Scientist: The target is a bacterial S-adenosylmethionine tRNA ribosyltransferase, or possibly one domain of it: MKIDDSMITRAIFALLSQRANDDSICPSDVARVLSADEALWRALMPDIRRVAACLAEADVLRITQGELTLPPNAIGSGPIRLRRGRLMR

The starting design is a 92-residue minibinder: NEEEIEEEIVEELLEELAKYMSPEEIEKLRKNKDKLKELYRDIRELIKEGEKNIELVAKALVFSLFLEVLGEQDEDVADKLAKKIIKLAKKN

Predicted complex (target, then binder):
């Protein structure tokens, strides 16, 4: 099964919609929704981070590390959280 | 004026969606015309700002609206709405 950017986006929004507006998810939450196989969902992590960065560039998501909001072009390799952005309903 | 254009756009979007959605779903969207107008304005501004991933971003915003108003997502209908909004936003 081929996982594309639209599927990743749909999963992010489904997960965030199930939570309070100020809650967050992590990329592995998204990956596990997309695949039950650990090898496969771990392999999705770079794509999920890239898609999240694209959406954060457009203010649809907000990417955080601790209390810090990360610039979308500089999220690095450490643990991050995905949150609703300004444009998300 | 701009308000009249947005009203015409929303009616055109609802007419297009009626081909794929139930009358109940269309009525929910019609009761939320302001949110459809906001969606159009947001996508238009992103296009004017040069958003490089406009199709993905527009579809994301449609997903958000469908979840809020309808309580569910439909991949194919969301894609159709996103593409229609982009076309209309570029035209106006």
């Amino acid at each position: 099964m081929k996982i594309d950017d639209s599927m990743i986006t749909r999963a992010i929004f489904a997960l965030l919609s199930q939570r309070a507006n100020d809650d967050s998810i992590c990329p592995s939450d998204v990956a596990r929704v997309l695949s039950a196989d650990e090898a496969l969902w771990r392999a999705l992590m770079p794509d999920i981070r890239r898609v999240a960065a694209c959406l954060a560039e457009a203010d649809v998501l907000r990417i955080t590390q601790g209390e810090l909001t990360l610039p979308p072009n500089a999220i690095g390799s450490g643990p991050i959280r995905l949150r609703r952005g300004r444009l998300m309903r | 004026n701009e308000e009249e254009i947005e009203e015409e756009i929303v009616e055109e979007l609802l007419e297009e969606l009626a081909k794929y959605m139930s009358p109940e779903e269309i009525e929910k969207l019609r009761k939320n015309k302001d949110k459809l107008k906001e969606l159009y304005r947001d996508i238009r501004e992103l296009i004017k700002e040069g958003e490089k991933n406009i199709e993905l971003v527009a579809k994301a915003l449609v997903f958000s609206l469908f979840l809020e108003v309808l309580g569910e997502q439909d991949e194919d209908v969301a894609d159709k709405l996103a593409k229609k909004i982009i076309k209309l936003a570029k035209k106006n």

How does it sit?

Colleague: All the structures and outcomes here are computed, with no measurement behind them. The binder's fourth helix supplies most of the interface, lying against the target's Asp5, Ser6, Thr9, Arg10 and Phe13 and reaching its Ala58, Val60 and Leu87. From the third helix, Glu38 and Asp42 form salt bridges with the target's Arg89.

Scientist: The first step puts tryptophan in place of Phe63 and arginine in place of Glu75. Is the variant predicted to bind more tightly than the start?

Colleague: No, far less tightly. In the fourth helix, the larger ring trades the target's Phe13 for Ser6. In the fifth, position 75 loses its hydrogen bond to that serine and brings a positive charge near the target's Arg10. Either mutation could be responsible. The start remains our baseline, the best design so far.

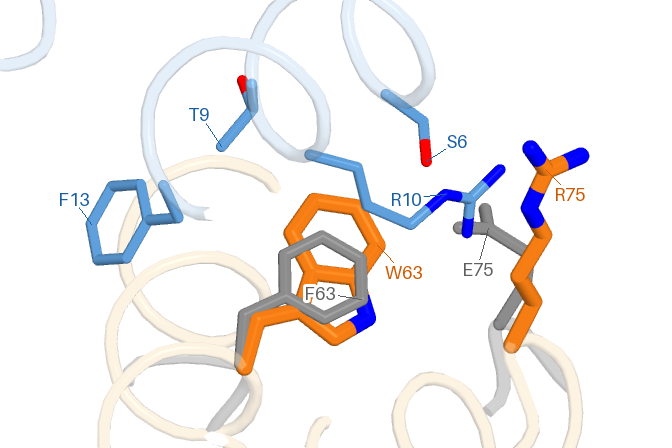
Tryptophan in place of Phe63 and arginine in place of Glu75, with old side chains gray, new ones orange, and target Ser6, Thr9, Arg10 and Phe13 blue. In every panel, a dashed line is a polar contact in that particular model; the text goes by what most predictions agree on, which may be fewer bonds.

Scientist: With alanine in place of Glu68, does the binder still hold on as well?

Colleague: Yes, and even better in the model, so this becomes the baseline. Both side chains only graze the target's Arg89 from the fourth helix. The benefit may be indirect: new hydrogen bonds link the binder's Glu38 backbone to Arg89, and its Gln73 to the target's Arg10 backbone.

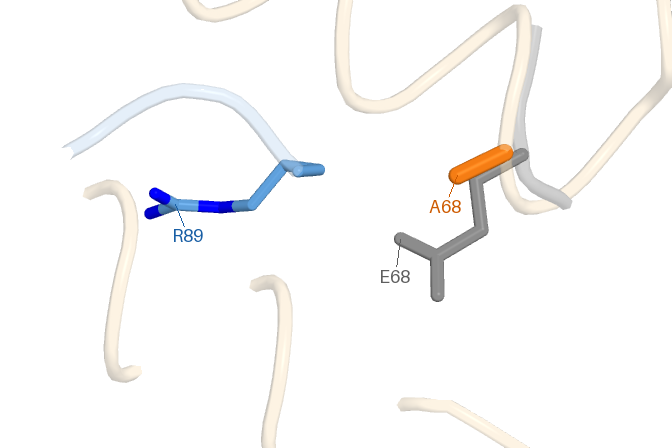
Alanine in place of Glu68, beside target Arg89.

Scientist: Which way does affinity move with alanine in place of Asp42?

Colleague: Downward, by prediction. Asp42 rests against the target's Leu87 and pairs with its Arg89. Alanine does neither, and the binder's Glu38 and Ser64 also lose contacts with that arginine, suggesting the acid helps position it.

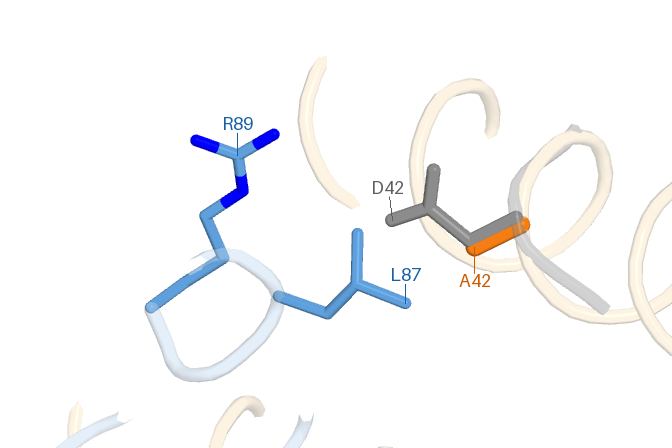
Alanine in place of Asp42, with target Leu87 and Arg89.

Scientist: Would glutamine in place of Lys59 be a step backward?

Colleague: Yes, predicted binding worsens. Either residue hydrogen-bonds from the fourth helix to the target's Ser6, so that bond doesn't explain it. Losses elsewhere may matter: Glu38's backbone bond to target Arg89, and Leu67's contact with target Ser17.

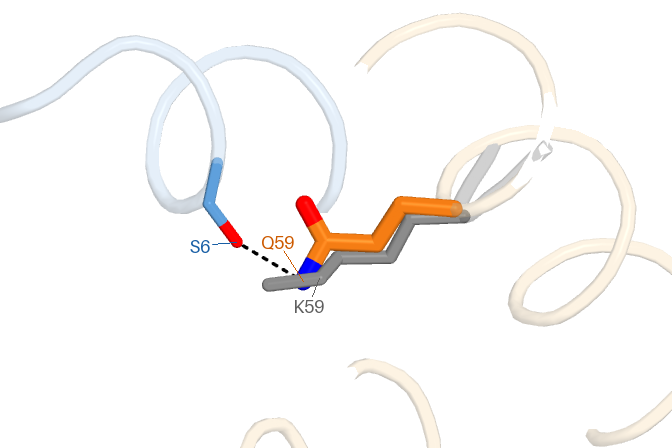
Glutamine in place of Lys59, beside target Ser6.

Scientist: True or false: leucine in place of Ala60 strengthens binding.

Colleague: False; it is predicted to get far weaker. Ala60 sits against the target's Phe13, in the middle of the fourth helix's binding face. The variant cannot be placed reliably, so its contacts are unknown, but there is probably too little room for leucine.

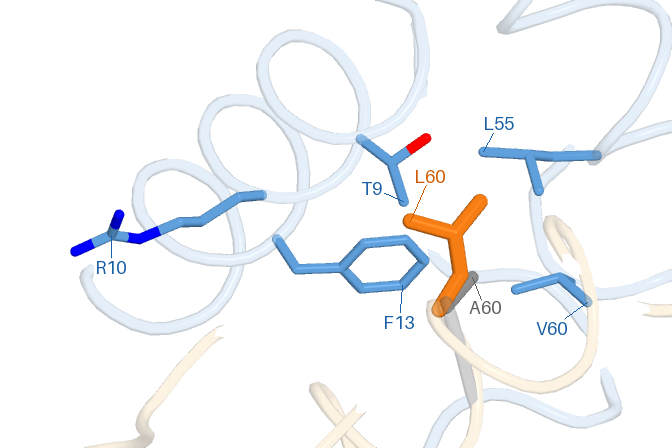
Leucine in place of Ala60, overlaid on the earlier design's pose, with target Thr9, Arg10, Phe13, Leu55 and Val60.

Scientist: With valine in place of Ala68, does it bind less well than the baseline?

Colleague: Yes, less well in the model. Valine makes fuller contact with the target's Arg89, but Gln73 loses its bond to the target's Arg10 backbone. Branching so close to the helix backbone may disturb the fit.

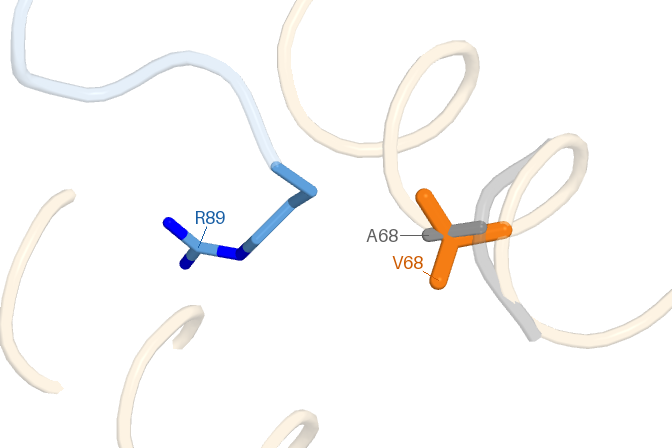
Valine in place of Ala68, beside target Arg89.

Scientist: Do alanine in place of Gln73 and serine in place of Asp74 make it bind more tightly?

Colleague: Yes, predicted binding tightens, and both loop mutations join the baseline. Gln73 bonds to the backbone of the target's Arg10, whereas Ala73 uses its own backbone to bond to that arginine. Position 74 has no lasting target contact either way. The loop may settle more comfortably, but neither mutation can take the credit alone.

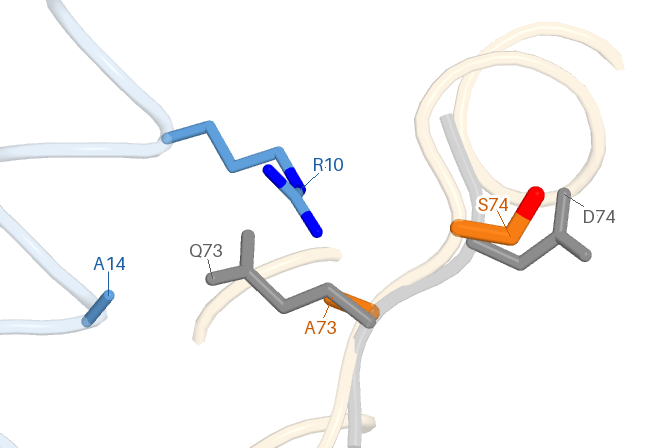
Alanine in place of Gln73 and serine in place of Asp74, with target Arg10 and Ala14.

Scientist: With phenylalanine in place of Leu61 and tyrosine in place of Leu65, does it hold on as well as before?

Colleague: No, it is expected to hold on far less well. Phe61 keeps leucine's contacts with the target's Val60 and Leu87, while Tyr65 loses touch with target Arg89. The binder's Glu38 swaps its backbone bond to that arginine for a salt bridge. The rings may be too bulky for this side of the fourth helix, though their effects can't be separated.

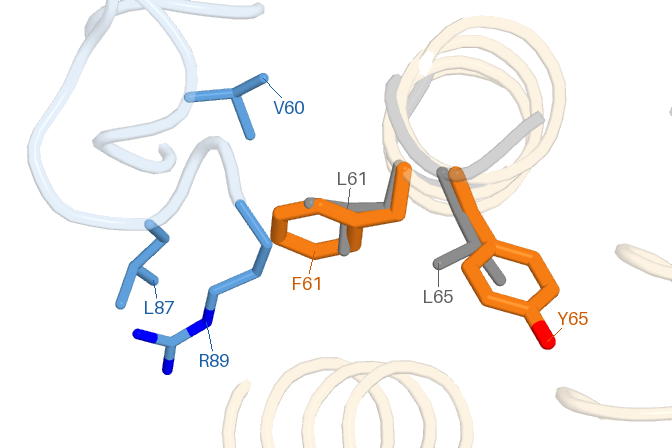
Phenylalanine in place of Leu61 and tyrosine in place of Leu65, with target Val60, Leu87 and Arg89.

Scientist: Where does affinity go with phenylalanine in place of Leu67?

Colleague: Upward in the prediction, and the mutation is carried forward. Late in the fourth helix, leucine touches the target's Phe13, Ala14 and Ser17. The ring keeps these and reaches target Arg10 too, plausibly covering the patch more fully. The binder's Ala60 also gains contact with target Leu55, and its Glu75 nestles against target Ser6.

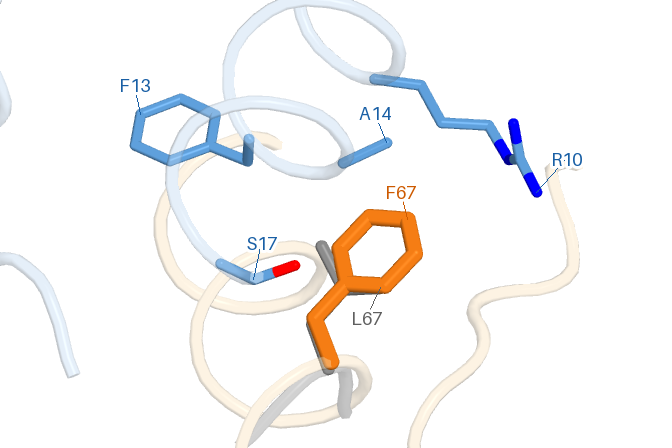
Phenylalanine in place of Leu67, with target Arg10, Phe13, Ala14 and Ser17.

Scientist: Would glutamate in place of Phe67 set the binder back?

Colleague: Yes, computed binding worsens. Glutamate keeps the target's Ala14 and Ser17 but loses its Phe13 and Arg10, forming no salt bridge with the arginine. This patch seems to reward a broad nonpolar surface over a complementary charge.

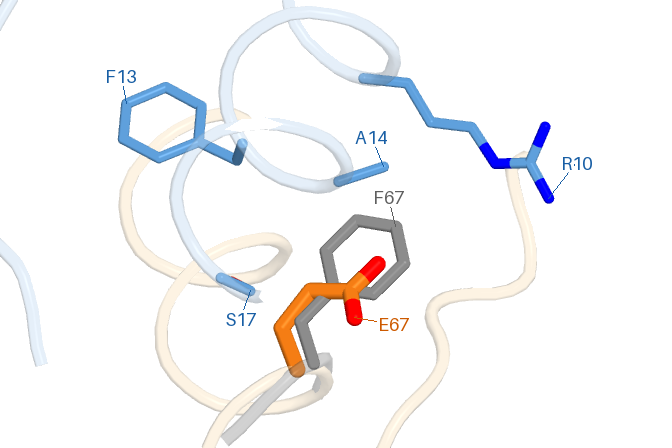
Glutamate in place of Phe67, with target Arg10, Phe13, Ala14 and Ser17.

Scientist: True or false: proline in place of Ala73 strengthens binding.

Colleague: False; modelled binding weakens. The backbone bond to the target's Arg10 survives, and the binder's Glu72 gains a salt bridge there, but Lys59 and Glu75 no longer press against target Ser6. Proline's rigidity may shift the helices flanking the loop.

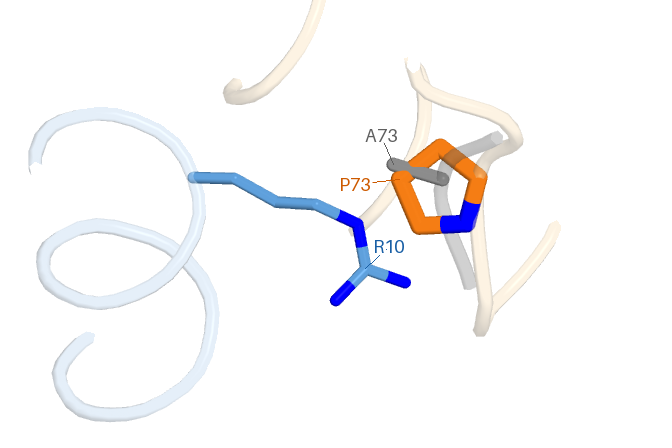
Proline in place of Ala73, beside target Arg10.

Scientist: Does histidine in place of Phe63 make it bind less well?

Colleague: Yes, far less well, by prediction. In this baseline Phe63 lies across the target's Thr9 and Arg10. Histidine keeps Arg10 and touches target Phe13 but leaves Thr9. A smaller, more polar ring probably covers this surface poorly.

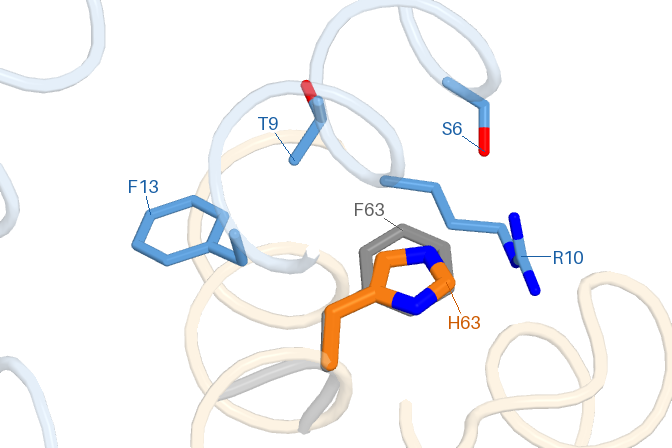
Histidine in place of Phe63, with target Ser6, Thr9, Arg10 and Phe13.

Scientist: Does it bind more tightly with aspartate in place of Glu75?

Colleague: No, about as tightly in the model, so Glu75 stays. The shorter acid keeps the hydrogen bond to the target's Ser6 but gives up packing against that serine and target Arg10, which apparently contributes little.

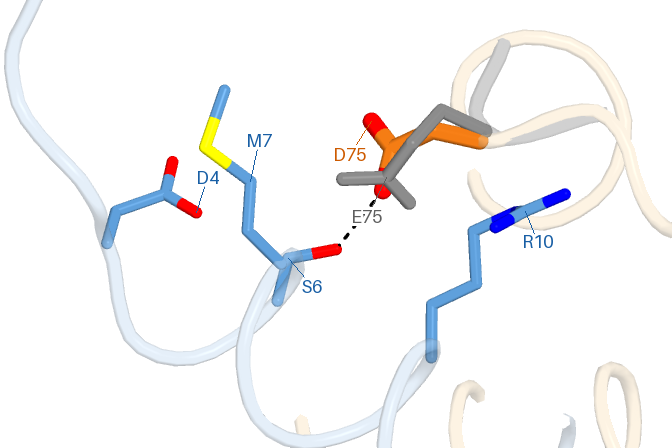
Aspartate in place of Glu75, with target Asp4, Ser6, Met7 and Arg10.

Scientist: Does it still hold on as well with aspartate in place of Ala68?

Colleague: Yes, predicted binding is about equal, and the baseline keeps alanine. Ala68 now rests on the target's Arg89, which aspartate only brushes. Since this acid is tolerated, the original glutamate's drawback may be length rather than charge, although the baseline has changed in between.

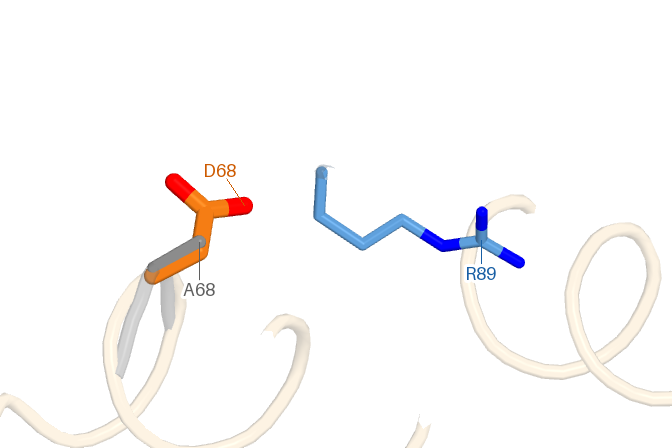
Aspartate in place of Ala68, beside target Arg89.

Scientist: Which direction does affinity take with isoleucine in place of Phe67?

Colleague: Sharply downward, as computed. Isoleucine retains only the target's Phe13, losing its Arg10, Ala14 and Ser17, and the binder's Ala60 parts from target Leu55. Being hydrophobic seems insufficient here without a shape that spans the patch.

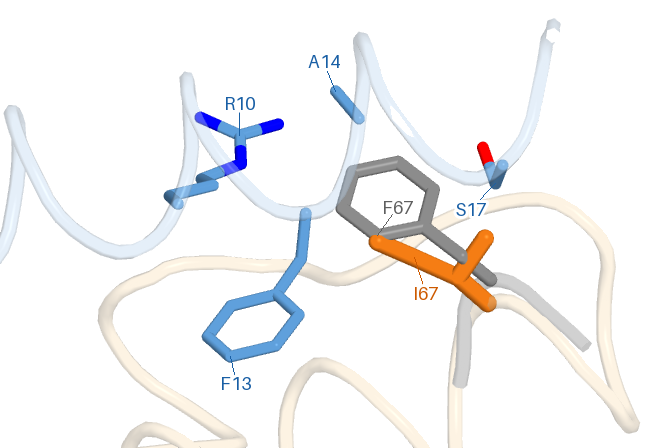
Isoleucine in place of Phe67, with target Arg10, Phe13, Ala14 and Ser17.

Scientist: Would leucine in place of Glu75 be a step backward?

Colleague: No, the prediction is more like standing still, and it isn't kept. Leucine loses the hydrogen bond but lies against the target's Ser6, Met7 and Arg10. Nonpolar contact may compensate, or the bond may matter little.

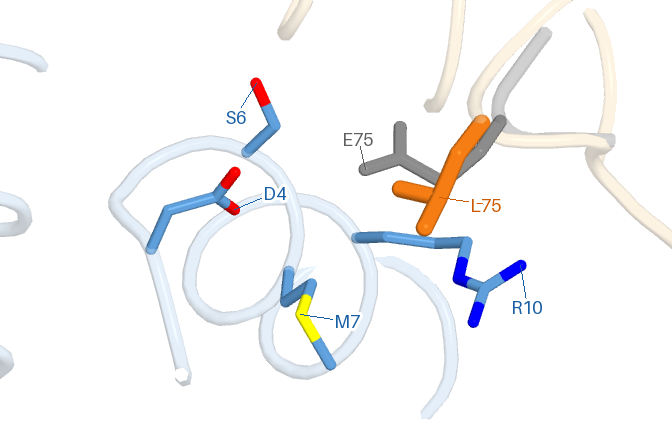
Leucine in place of Glu75, with target Asp4, Ser6, Met7 and Arg10.

Scientist: True or false: asparagine in place of Leu56 strengthens binding.

Colleague: False; expected binding is far weaker. Near the start of the fourth helix, Leu56 leans on the target's Asp5, while asparagine finds no stable partner. Packing between Lys59 and target Ser6, and between Ala60 and target Leu55, also disappears. Leucine may seat this end of the helix.

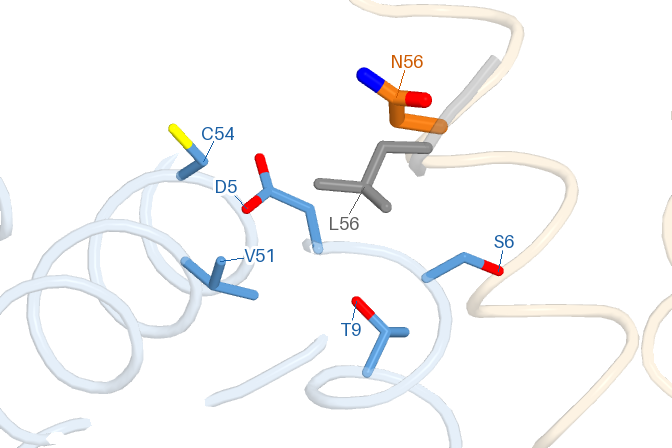
Asparagine in place of Leu56, with target Asp5, Ser6, Thr9, Val51 and Cys54.

Scientist: With valine in place of Ile26, does it bind less well?

Colleague: No, about as well in the model, so the baseline stands. This position is in the second helix, away from the target, and neither side chain reaches the interface.

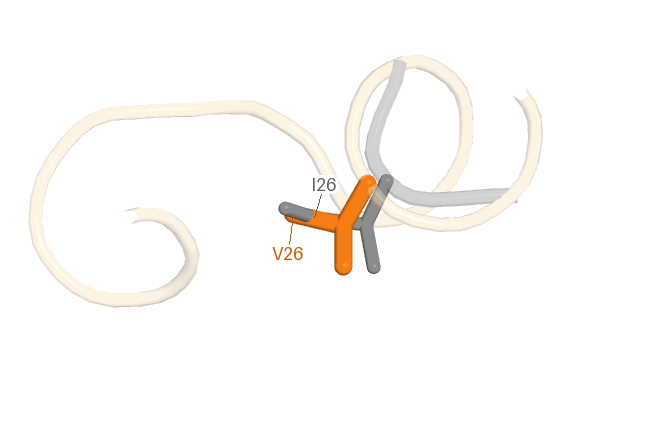
Valine in place of Ile26, with no target residue near enough to show.

Scientist: Does lysine in place of Glu38 make it bind more tightly?

Colleague: No, predicted binding is about the same, and Glu38 stays. Its backbone bond to the target's Arg89 gives way to a lysine bond to the target's Leu87 backbone. Asp42's salt bridge and Ser64's hydrogen bond to Arg89 vanish, while the binder's Leu46 replaces Leu61 against Leu87. This edge seems able to rearrange at little net cost.

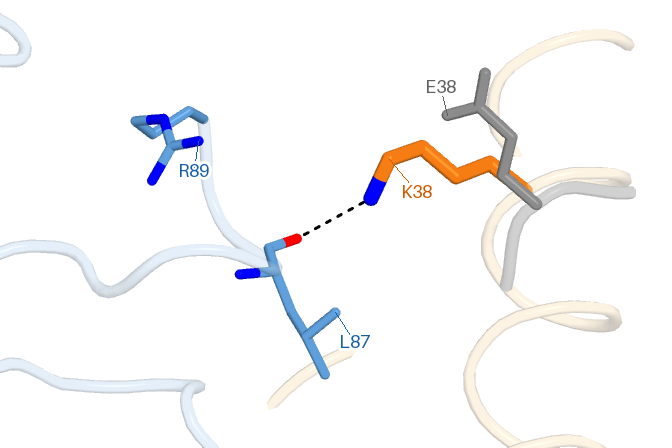
Lysine in place of Glu38, with target Leu87 and Arg89.

Scientist: Which design comes out best overall?

Colleague: The one with alanine in place of both Glu68 and Gln73, serine in place of Asp74, and phenylalanine in place of Leu67. It is predicted to bind far better than the start, with a confidently modelled interface: NEEEIEEEIVEELLEELAKYMSPEEIEKLRKNKDKLKELYRDIRELIKEGEKNIELVAKALVFSLFFAVLGEASEDVADKLAKKIIKLAKKN

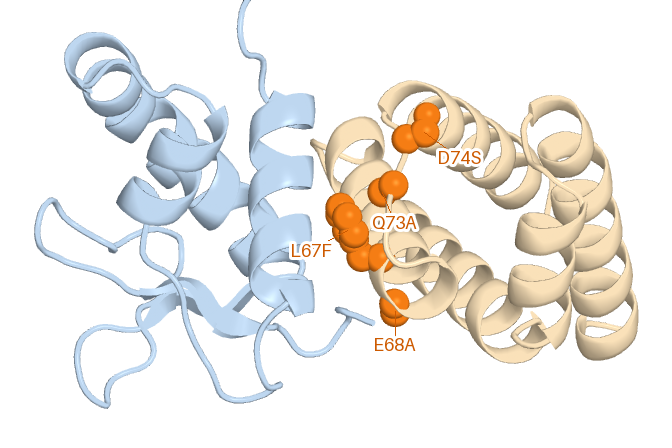
The final complex, with the target pale blue, the binder pale orange, and side chains that differ from the start as orange spheres.

Scientist: So what does this target want from a binder?

Colleague: The predictions favor a closely fitted fourth helix: leucine at 56, a small alanine at 60 against the target's Phe13, and phenylalanines at 63 and 67 along the target helix from Thr9 to Ser17. Around that core, they favor the binder's Lys59 by target Ser6, its Asp42 paired with target Arg89, a short side chain such as alanine at 68, and alanine with serine at 73 and 74. Binder positions 26, 38 and 75 tolerate some change.

They discourage bulk at 60, valine at 68, proline at 73, isoleucine at 67, and the polar replacements tried at 56, 63 and 67. Aromatic rings at 61 and 65, and tryptophan at 63 with arginine at 75, are also disfavored, though that evidence applies only to the pairs.